# Minibinder mutations against an Actinomadura sigma factor

The target was a sigma-70 family RNA polymerase sigma factor from Actinomadura, possibly just one domain of it.

Target sequence: MTYQRTAKVIALPLPHADDGYEELFTAHFWGLVRLATLLGADDAEDVVQDAFVRLHRRRRALRDQNAALAYLRSSVCNASRSRLRHLRMARRRHAQLALPGAEGSAEHHVVRDEDVRELLEGVAALPARQREVLVLRYWLDLSERDTAETLGIAPGTVKAHTARAIAALGKRLKDEDTV

Starting binder sequence: MRLLRLLVSLGELSMELEAAGDTENEEKTNALIREHFDLVNAGIAGEVDSEEIKETAEELEERMEAVKASA

A model of the two together, with the target as the first chain:
């Protein structure tokens, strides 16, 4: 899998579809890229582009912006979960070799502060549902109900996962402090 | 670990306030969580440096402590 930094050309789906589709893209593309990034996708732009292509194929979804956005968020979450598995495999190989993009392009590590990196690592280490719930509830400020709808789980499960996510991050801090 | 520790502290406070039915302070805490993620996002984008991150995180922590004191 190639991590494409210069893939700035966002492939817009078919022209003339629906002003609602173009509006969703303009309003939400980059926010969804940030969501995918926080969820651990190393190819976040491609993940989001694919989500928009799939949305475009669903004629009915284009008439309800809220349902379309929920679909996009769900699609990004599912794809990012799959990408994280691939990243973990690459991480094992990376222990032998530095990732070229991270190495060369990360000369701005000052820009990616150590505290920020440690937070992202902690979030990436969470089980998928806990990570997704944390980001959706707190990053996107979605209600428990909207988060549940996005993920296809019960609202009470969202609450439980939120608590578990916080507990897991707290355990990570404890482990770091006791070294 | 400043940002991770702050997130955990804010999350724990938010859940405690929810359980206590303290809606006003819960909402204040959730707003702090949103500001915390805004700071993380700005750090990812390179819009703030380490000094700004530290200063903003300290400000958020002070505001968190004020919420705790009023609860």
């Amino acid at each position: 899998m190639t991590y494409q930094r210069t893939a700035k050309v966002i492939a817009l789906p078919l022209p003339h579809a629906d002003d609602g589709y173009e509006e969703l893209f303009t309003a939400h593309f980059w926010g969804l890229v940030r969501l995918a990034t926080l969820l651990g996708a190393d190819d976040a732009e491609d993940v989001v582009q694919d989500a928009f292509v799939r949305l475009h194929r669903r004629r009915r979804a284009l008439r309800d912006q809220n349902a379309a956005l929920a679909y996009l968020r769900s699609s990004v979450c599912n794809a990012s979960r799959s990408r994280l598995r691939h990243l973990r495999m690459a991480r094992r190989r990376h222990a032998q070799l530095a990732l070229p993009g991270a190495e060369g392009s990360a000369e701005h590590h000052v820009v990616r502060d150590e505290d920020v990196r440690e937070l992202l690592e902690g979030v990436a280490a969470l089980p998928a549902r806990q990570r997704e719930v944390l980001v959706l509830r707190y990053w996107l400020d979605l209600s428990e109900r909207d988060t549940a709808e996005t993920l296809g789980i019960a609202p009470g499960t969202v609450k439980a996962h939120t608590a578990r996510a916080i507990a897991a991050l707290g355990k990570r801090l404890k482990d770091e402090d006791t070294v | 670990m400043r940002l991770l520790r702050l997130l955990v502290s804010l999350g724990e406070l938010s859940m405690e306030l929810e359980a206590a039915g303290d809606t006003e302070n819960e909402e204040k805490t959730n707003a702090l969580i949103r500001e915390h993620f805004d700071l993380v996002n700005a750090g990812i984008a390179g819009e703030v440096d380490s000094e700004e991150i530290k200063e903003t995180a300290e400000e958020l922590e002070e505001r968190m402590e004020a919420v705790k004191a009023s609860a």

All structures and binding outcomes here were computed, not measured.

## Helix 2 and the hydrophobic face of helix 1

Step 1, A42E, was likely a wash, so the starting design remained the incumbent. Neither alanine nor glutamate at this position in the binder's helix 2 made steady contact with the target, which suggests the added charge had little to act on.

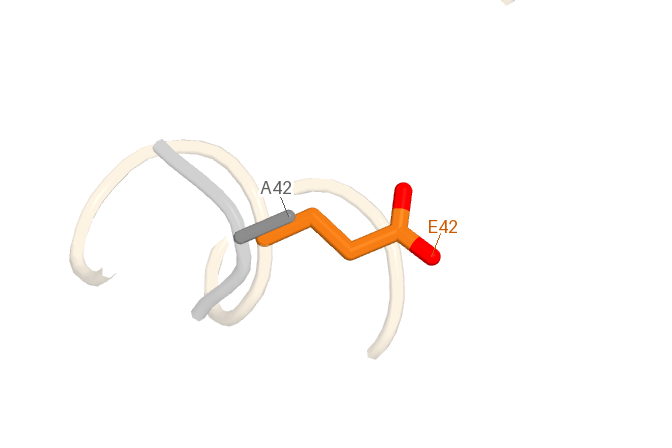
A42E, with no target residue near enough to draw; close-ups show the old side chain in gray, the new one in orange and target residues in blue. The close-ups each come from a single predicted structure, whose polar contacts are dashed; the text follows the consensus of the predictions, so the two can differ.

Owing to V8L and N41Q in step 2, the modelled complex weakened, and both were dropped. In binder helix 1, Val8 had rested on the target's Leu169, Gly170 and Leu173; leucine traded Leu169 for Ile166. In helix 2, Gln41 met the target's Arg34 and Trp139 just as asparagine had. Both side chains grew, so crowding is plausible, but neither can be blamed alone.

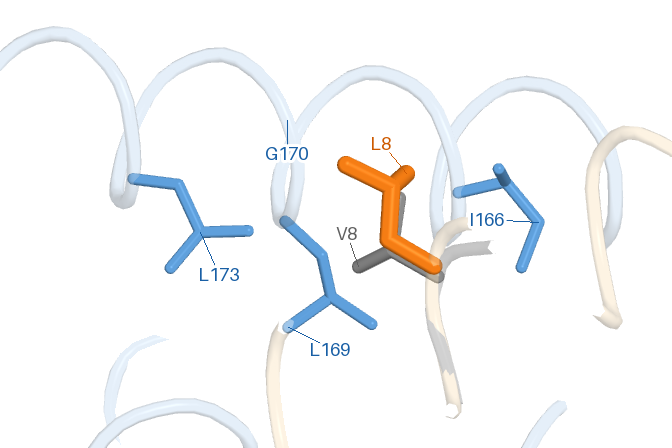
V8L beside target Ile166, Leu169, Gly170 and Leu173.

With L3K and M15V in step 3, the binder was predicted to grip far worse, and the pair was rejected. Binder Leu3 had lain against the target's Asp115, Val116 and Leu119. Lysine lost Val116, and neighboring binder Arg2 lost its backbone hydrogen bond and salt bridge to Asp115. Further along helix 1, the shorter Val15 gave up methionine's contacts with target Ala163 and Ile166. Either a charge beside hydrophobic residues or the lost reach could have done the damage.

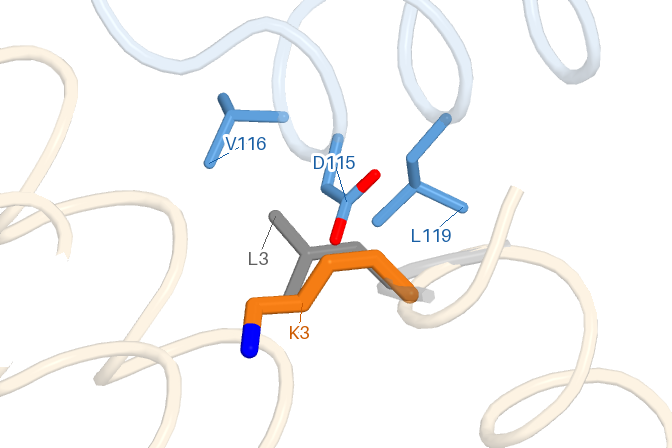
L3K beside target Asp115, Val116 and Leu119.

## Polar contacts on helices 1 and 3

Step 4, E12K with S50H, likely made little difference and was not kept. Binder residue 12 only grazed target Ile166, whichever charge it carried. In helix 3, histidine took over serine's hydrogen bond to target Asp113, a reasonable exchange since both can donate to a carboxylate.

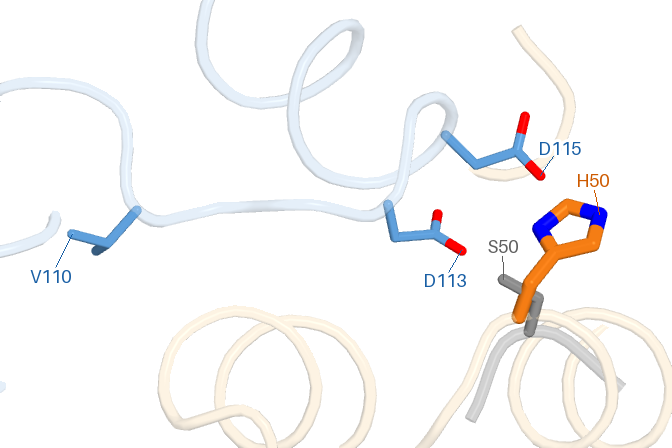
S50H with target Val110, Asp113 and Asp115.

After R5M in step 5, the modelled complex held about as before, and the incumbent stayed. Methionine preserved binder Arg5's packing against target Leu173 but could not form its salt bridge to Asp177. Binder Arg2 picked up salt bridges to Asp177 and Glu118, perhaps compensating, while binder Met1 lost its backbone hydrogen bonds to the target.

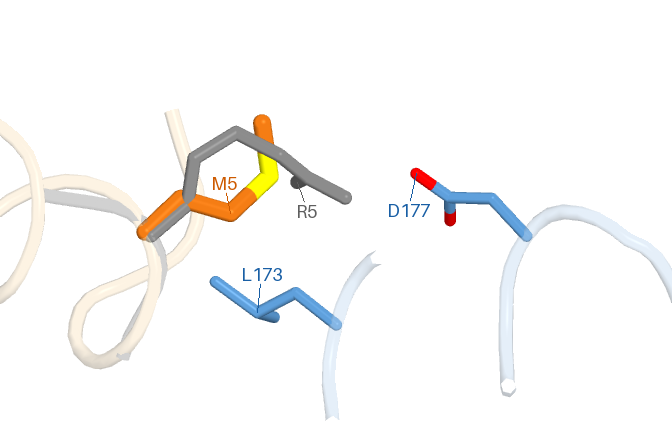
R5M with target Leu173 and Asp177.

With E18K and S50K in step 6, the predicted grip was about the same, so neither was adopted. Binder Glu18 had paired with target Lys159 while sitting near the like-charged Glu144. Lysine paired with Glu144 instead, suggesting that this spot can accommodate either charge. Binder Lys50 lost serine's hydrogen bond and only brushed target Asp113.

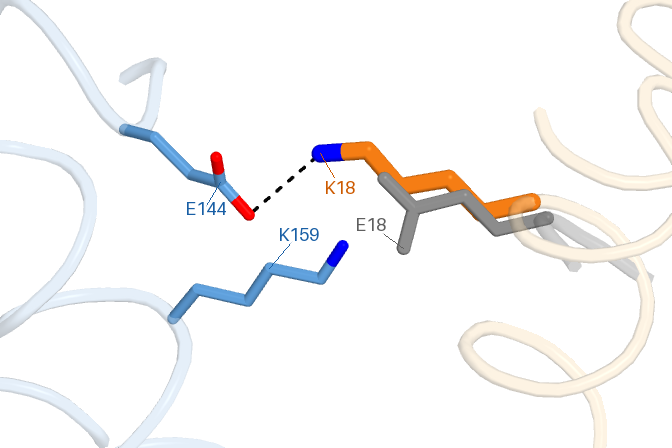
E18K with target Glu144 and Lys159.

## The surface around target Val116

Step 7, V40I, was likely neutral and was set aside. Binder Val40 in helix 2 had touched target Leu119, and isoleucine's extra carbon also reached Val116 and Trp139. The chemistry suited these hydrophobic neighbors, and the contacts do not explain why it brought no gain.

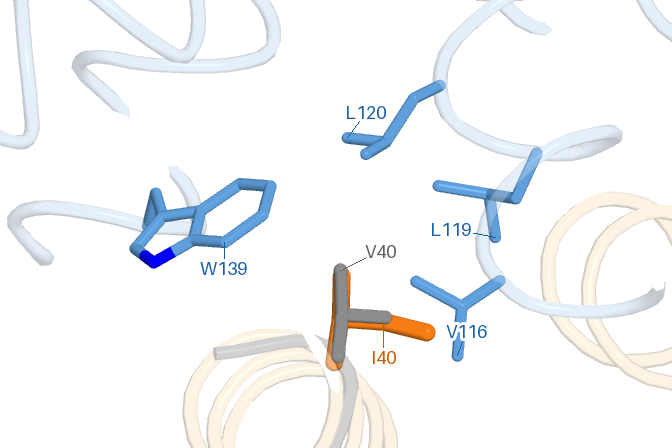
V40I among target Val116, Leu119, Leu120 and Trp139.

Following I53V in step 8, the modelled complex was about as stable, and the incumbent kept its isoleucine. Both side chains leaned from binder helix 3 onto target Asp113, so the carbon removed apparently contributed little.

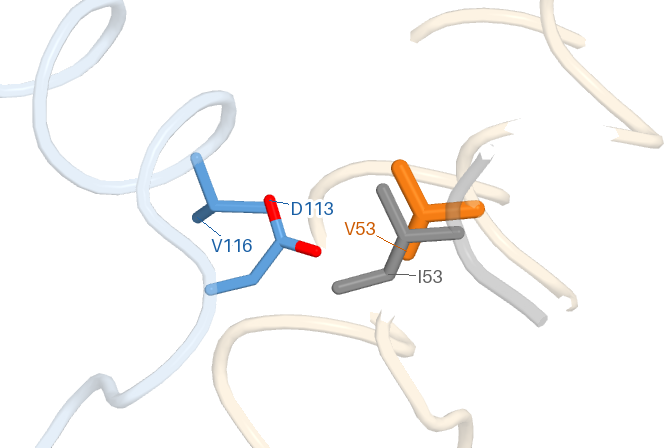
I53V near target Asp113 and Val116.

With G43P in step 9, the binder was expected to grip worse, and glycine was retained. Proline turned a glancing contact with target Val116 into real packing, but binder Ile44 lost target Leu120 and binder Arg2 lost its salt bridge to Asp115. Proline lacks the amide hydrogen a helix uses for backbone bonding, so it may have distorted the end of helix 2.

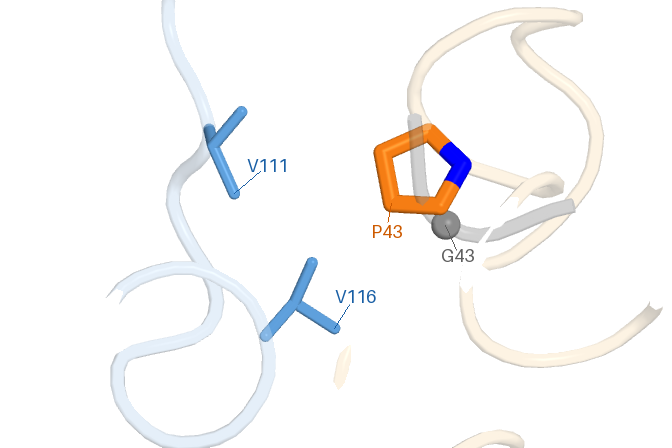
G43P near target Val111 and Val116.

## Around target Tyr138, Trp139 and Arg34

Step 10, G11L with N41A, was likely an improvement and became the incumbent. Binder Gly11 had scarcely touched the target's Tyr138 and Ile166, whereas leucine packed against both and against Leu134, apparently filling a hydrophobic gap.

Binder Ala41 kept asparagine's contact with target Arg34 but left Trp139. That tryptophan now packed against the binder's own Arg34 and hydrogen-bonded to binder Asp38, while binder Phe37 reached target Leu134. The smaller residue may have let helix 2 settle differently, though neither mutation was tested alone.

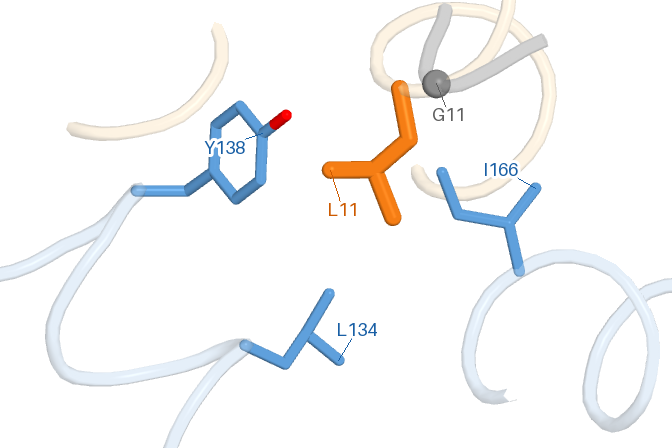
G11L with target Leu134, Tyr138 and Ile166.

Owing to I44A in step 11, the modelled complex strengthened, and this mutation was carried forward too. In the incumbent, binder Ile44 had pressed against the target's Thr37, Val111 and Leu120. Alanine gave those up, and its backbone formed a hydrogen bond to His109 in a target loop. Removing a branched side chain may have eased the fit at the end of helix 2. The gain came despite further losses in binder helix 1, including Leu4's contact with target Leu169 and Met15's with Ala163.

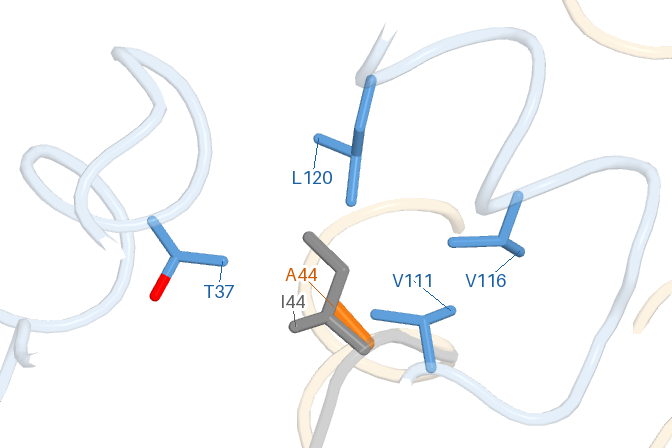
I44A with target Thr37, Val111, Val116 and Leu120.

With S14I and E47Y in step 12, the predicted grip was worse, and both were discarded. Binder Ile14 packed against target Tyr138, which serine had only skimmed, but binder Asn30 lost its contact with that ring. In the loop after helix 2, binder Glu47 had formed a salt bridge with target Arg34; tyrosine found no steady partner. The lost charge pair is a plausible cause, though not an isolated one.

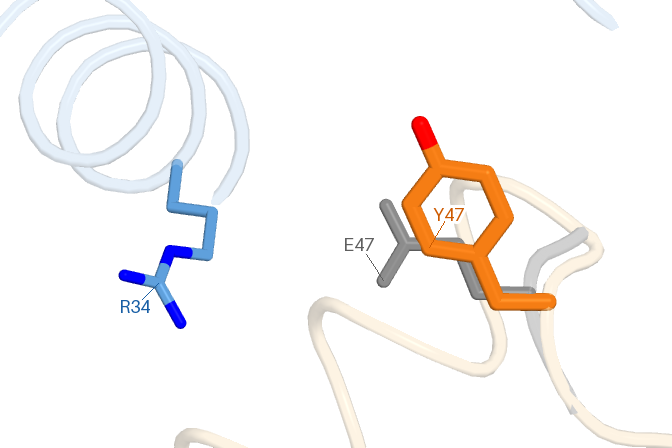
E47Y near target Arg34.

Step 13, A42G, was likely a wash, leaving the incumbent unchanged. Binder residue 42 was now at the fringe of target Arg34, with or without its methyl group. As with the earlier glutamate, the side chain here seemed to matter little.

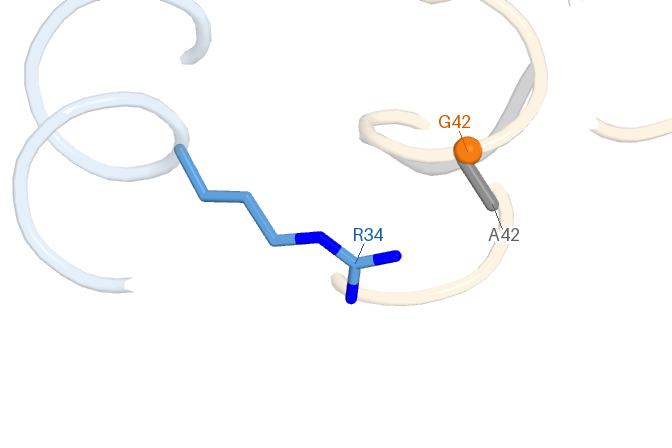
A42G near target Arg34.

Owing to F37Y and D38E in step 14, the modelled complex weakened, so neither was kept. Binder Phe37 had nestled among the target's Leu38, Leu134, Tyr138 and Trp139. Tyrosine lost Leu134, perhaps because its hydroxyl suited that hydrophobic pocket poorly. Binder Asp38 had made a salt bridge to target Arg34 and a hydrogen bond to Trp139, while the longer glutamate merely lay against Trp139. The charge was unchanged, so geometry probably mattered, but either mutation could account for the decline.

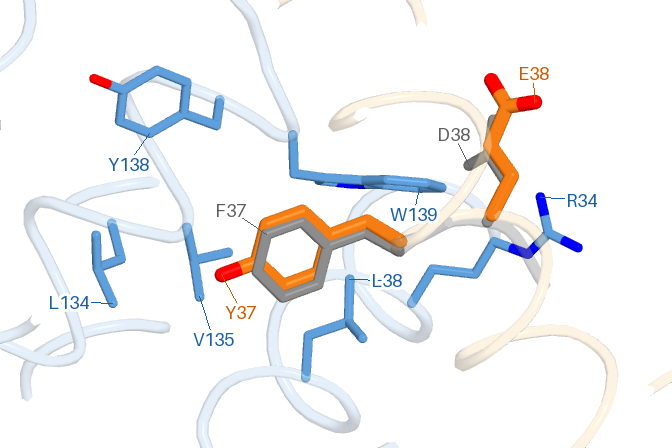
F37Y and D38E with target Arg34, Leu38, Leu134, Val135, Tyr138 and Trp139.

With F37N and A44F in step 15, the binder was predicted to grip far worse, and the incumbent stood. Binder Asn37 hydrogen-bonded to target Trp139 and the backbone of Tyr138, but gave up phenylalanine's packing on Leu38, Leu134 and Tyr138. Binder Asp38 also lost its bond to Trp139.

Binder Phe44 kept the backbone bond to target His109 and added packing against that residue, Thr37, Val111 and Leu120. The new contacts may not have repaid emptying a hydrophobic pocket, or renewed bulk at position 44 may itself have hurt.

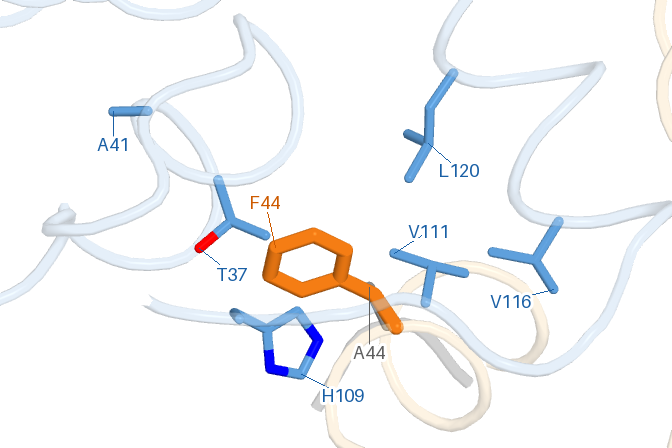
A44F among target Thr37, Ala41, His109, Val111, Val116 and Leu120.

## Helix 3 and the binder's N-terminus

Step 16 tried I53V on the updated incumbent, where it was again likely neutral and was not adopted. Binder Ile53 now touched both Asp113 and Val116 of the target, and valine was long enough to do the same.

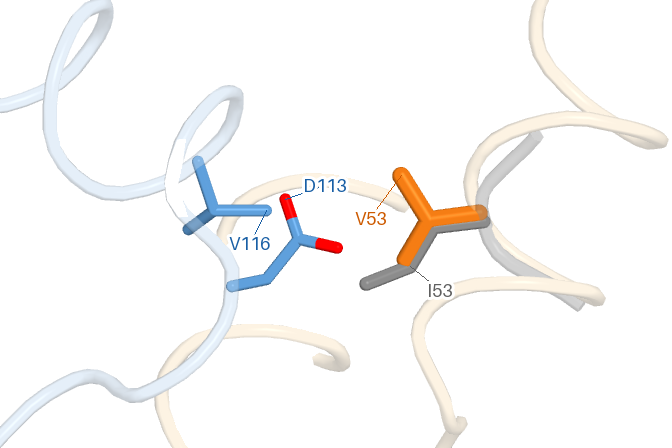
I53V with target Asp113 and Val116.

With S50H alone in step 17, the modelled complex held as before, and serine stayed. Histidine again preserved the binder's hydrogen bond to target Asp113, and its ring offered no evident advantage.

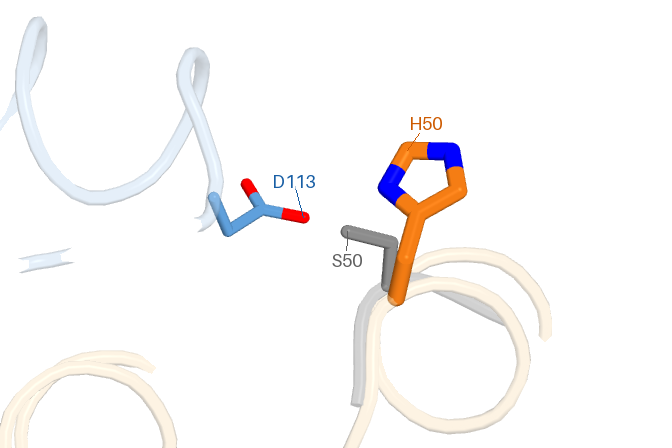
S50H with target Asp113.

With M1V in step 18, the predicted grip was about the same, and the mutation was not kept. Binder Met1 had made backbone hydrogen bonds to target Asp115 and Glu118 and packed against Glu118, Leu173 and Glu176. Valine only grazed Asp115. Binder Arg2, however, formed salt bridges with Glu118, Glu176 and Asp177, so a rearranged terminus may have covered the loss.

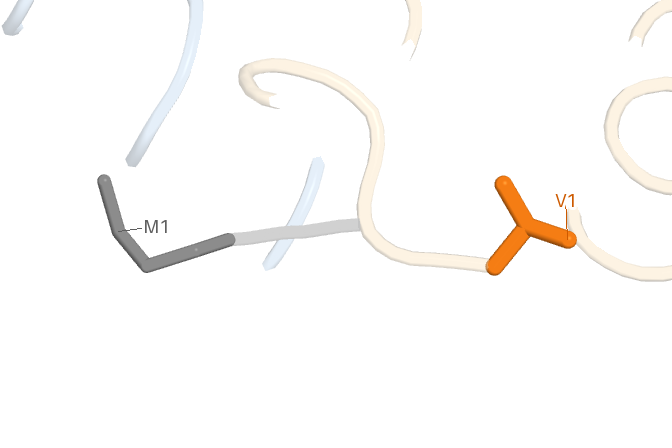
M1V, with the old binder laid onto the new pose and no target residue near enough to draw.

## What this target wants from a binder

The best design came from step 11 and carried G11L, N41A and I44A. It was predicted to bind far better than the start, with a confidently modelled interface.

Final binder sequence: MRLLRLLVSLLELSMELEAAGDTENEEKTNALIREHFDLVAAGAAGEVDSEEIKETAEELEERMEAVKASA

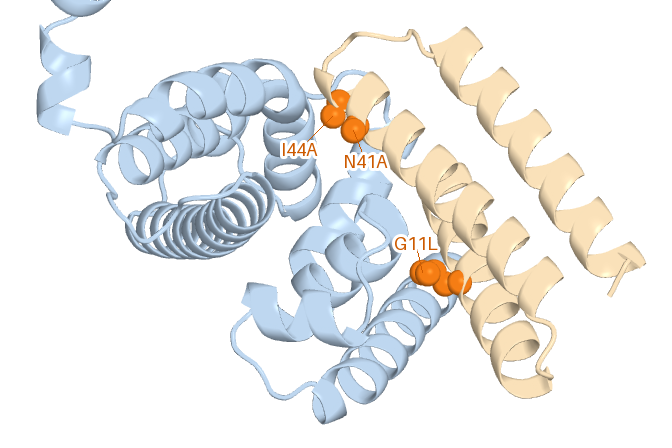
The final complex, with the target in pale blue, the binder in pale orange and side chains that differ from the start as orange spheres.

The predictions favored a hydrophobic face on binder helix 1. Leu3, Leu4, Leu7 and Val8 covered the target's Val116, Leu119, Leu169 and Leu173, while Leu11 and Met15 extended the face to Ile166. Binder Leu11 and Phe37 both engaged target Leu134 and Tyr138, and designs with a more polar residue at 37 fared worse. Further along helix 2, the models preferred alanine at 41 and 44, with binder Asp38 and Glu47 nearby to pair with target Arg34. Only I44A was shown to help by itself; the preferences at 11, 37, 38, 41 and 47 came from paired mutations.

Binder positions 1, 5, 12, 18, 40, 42, 50 and 53 tolerated the substitutions tried, with no predicted gain. The models argued against proline at 43 and, less directly, against a charge at 3, a short side chain at 15 and a larger one at 8. Extra contacts alone were a poor guide: enlarging position 40 did not help, while trimming position 44 improved predicted binding.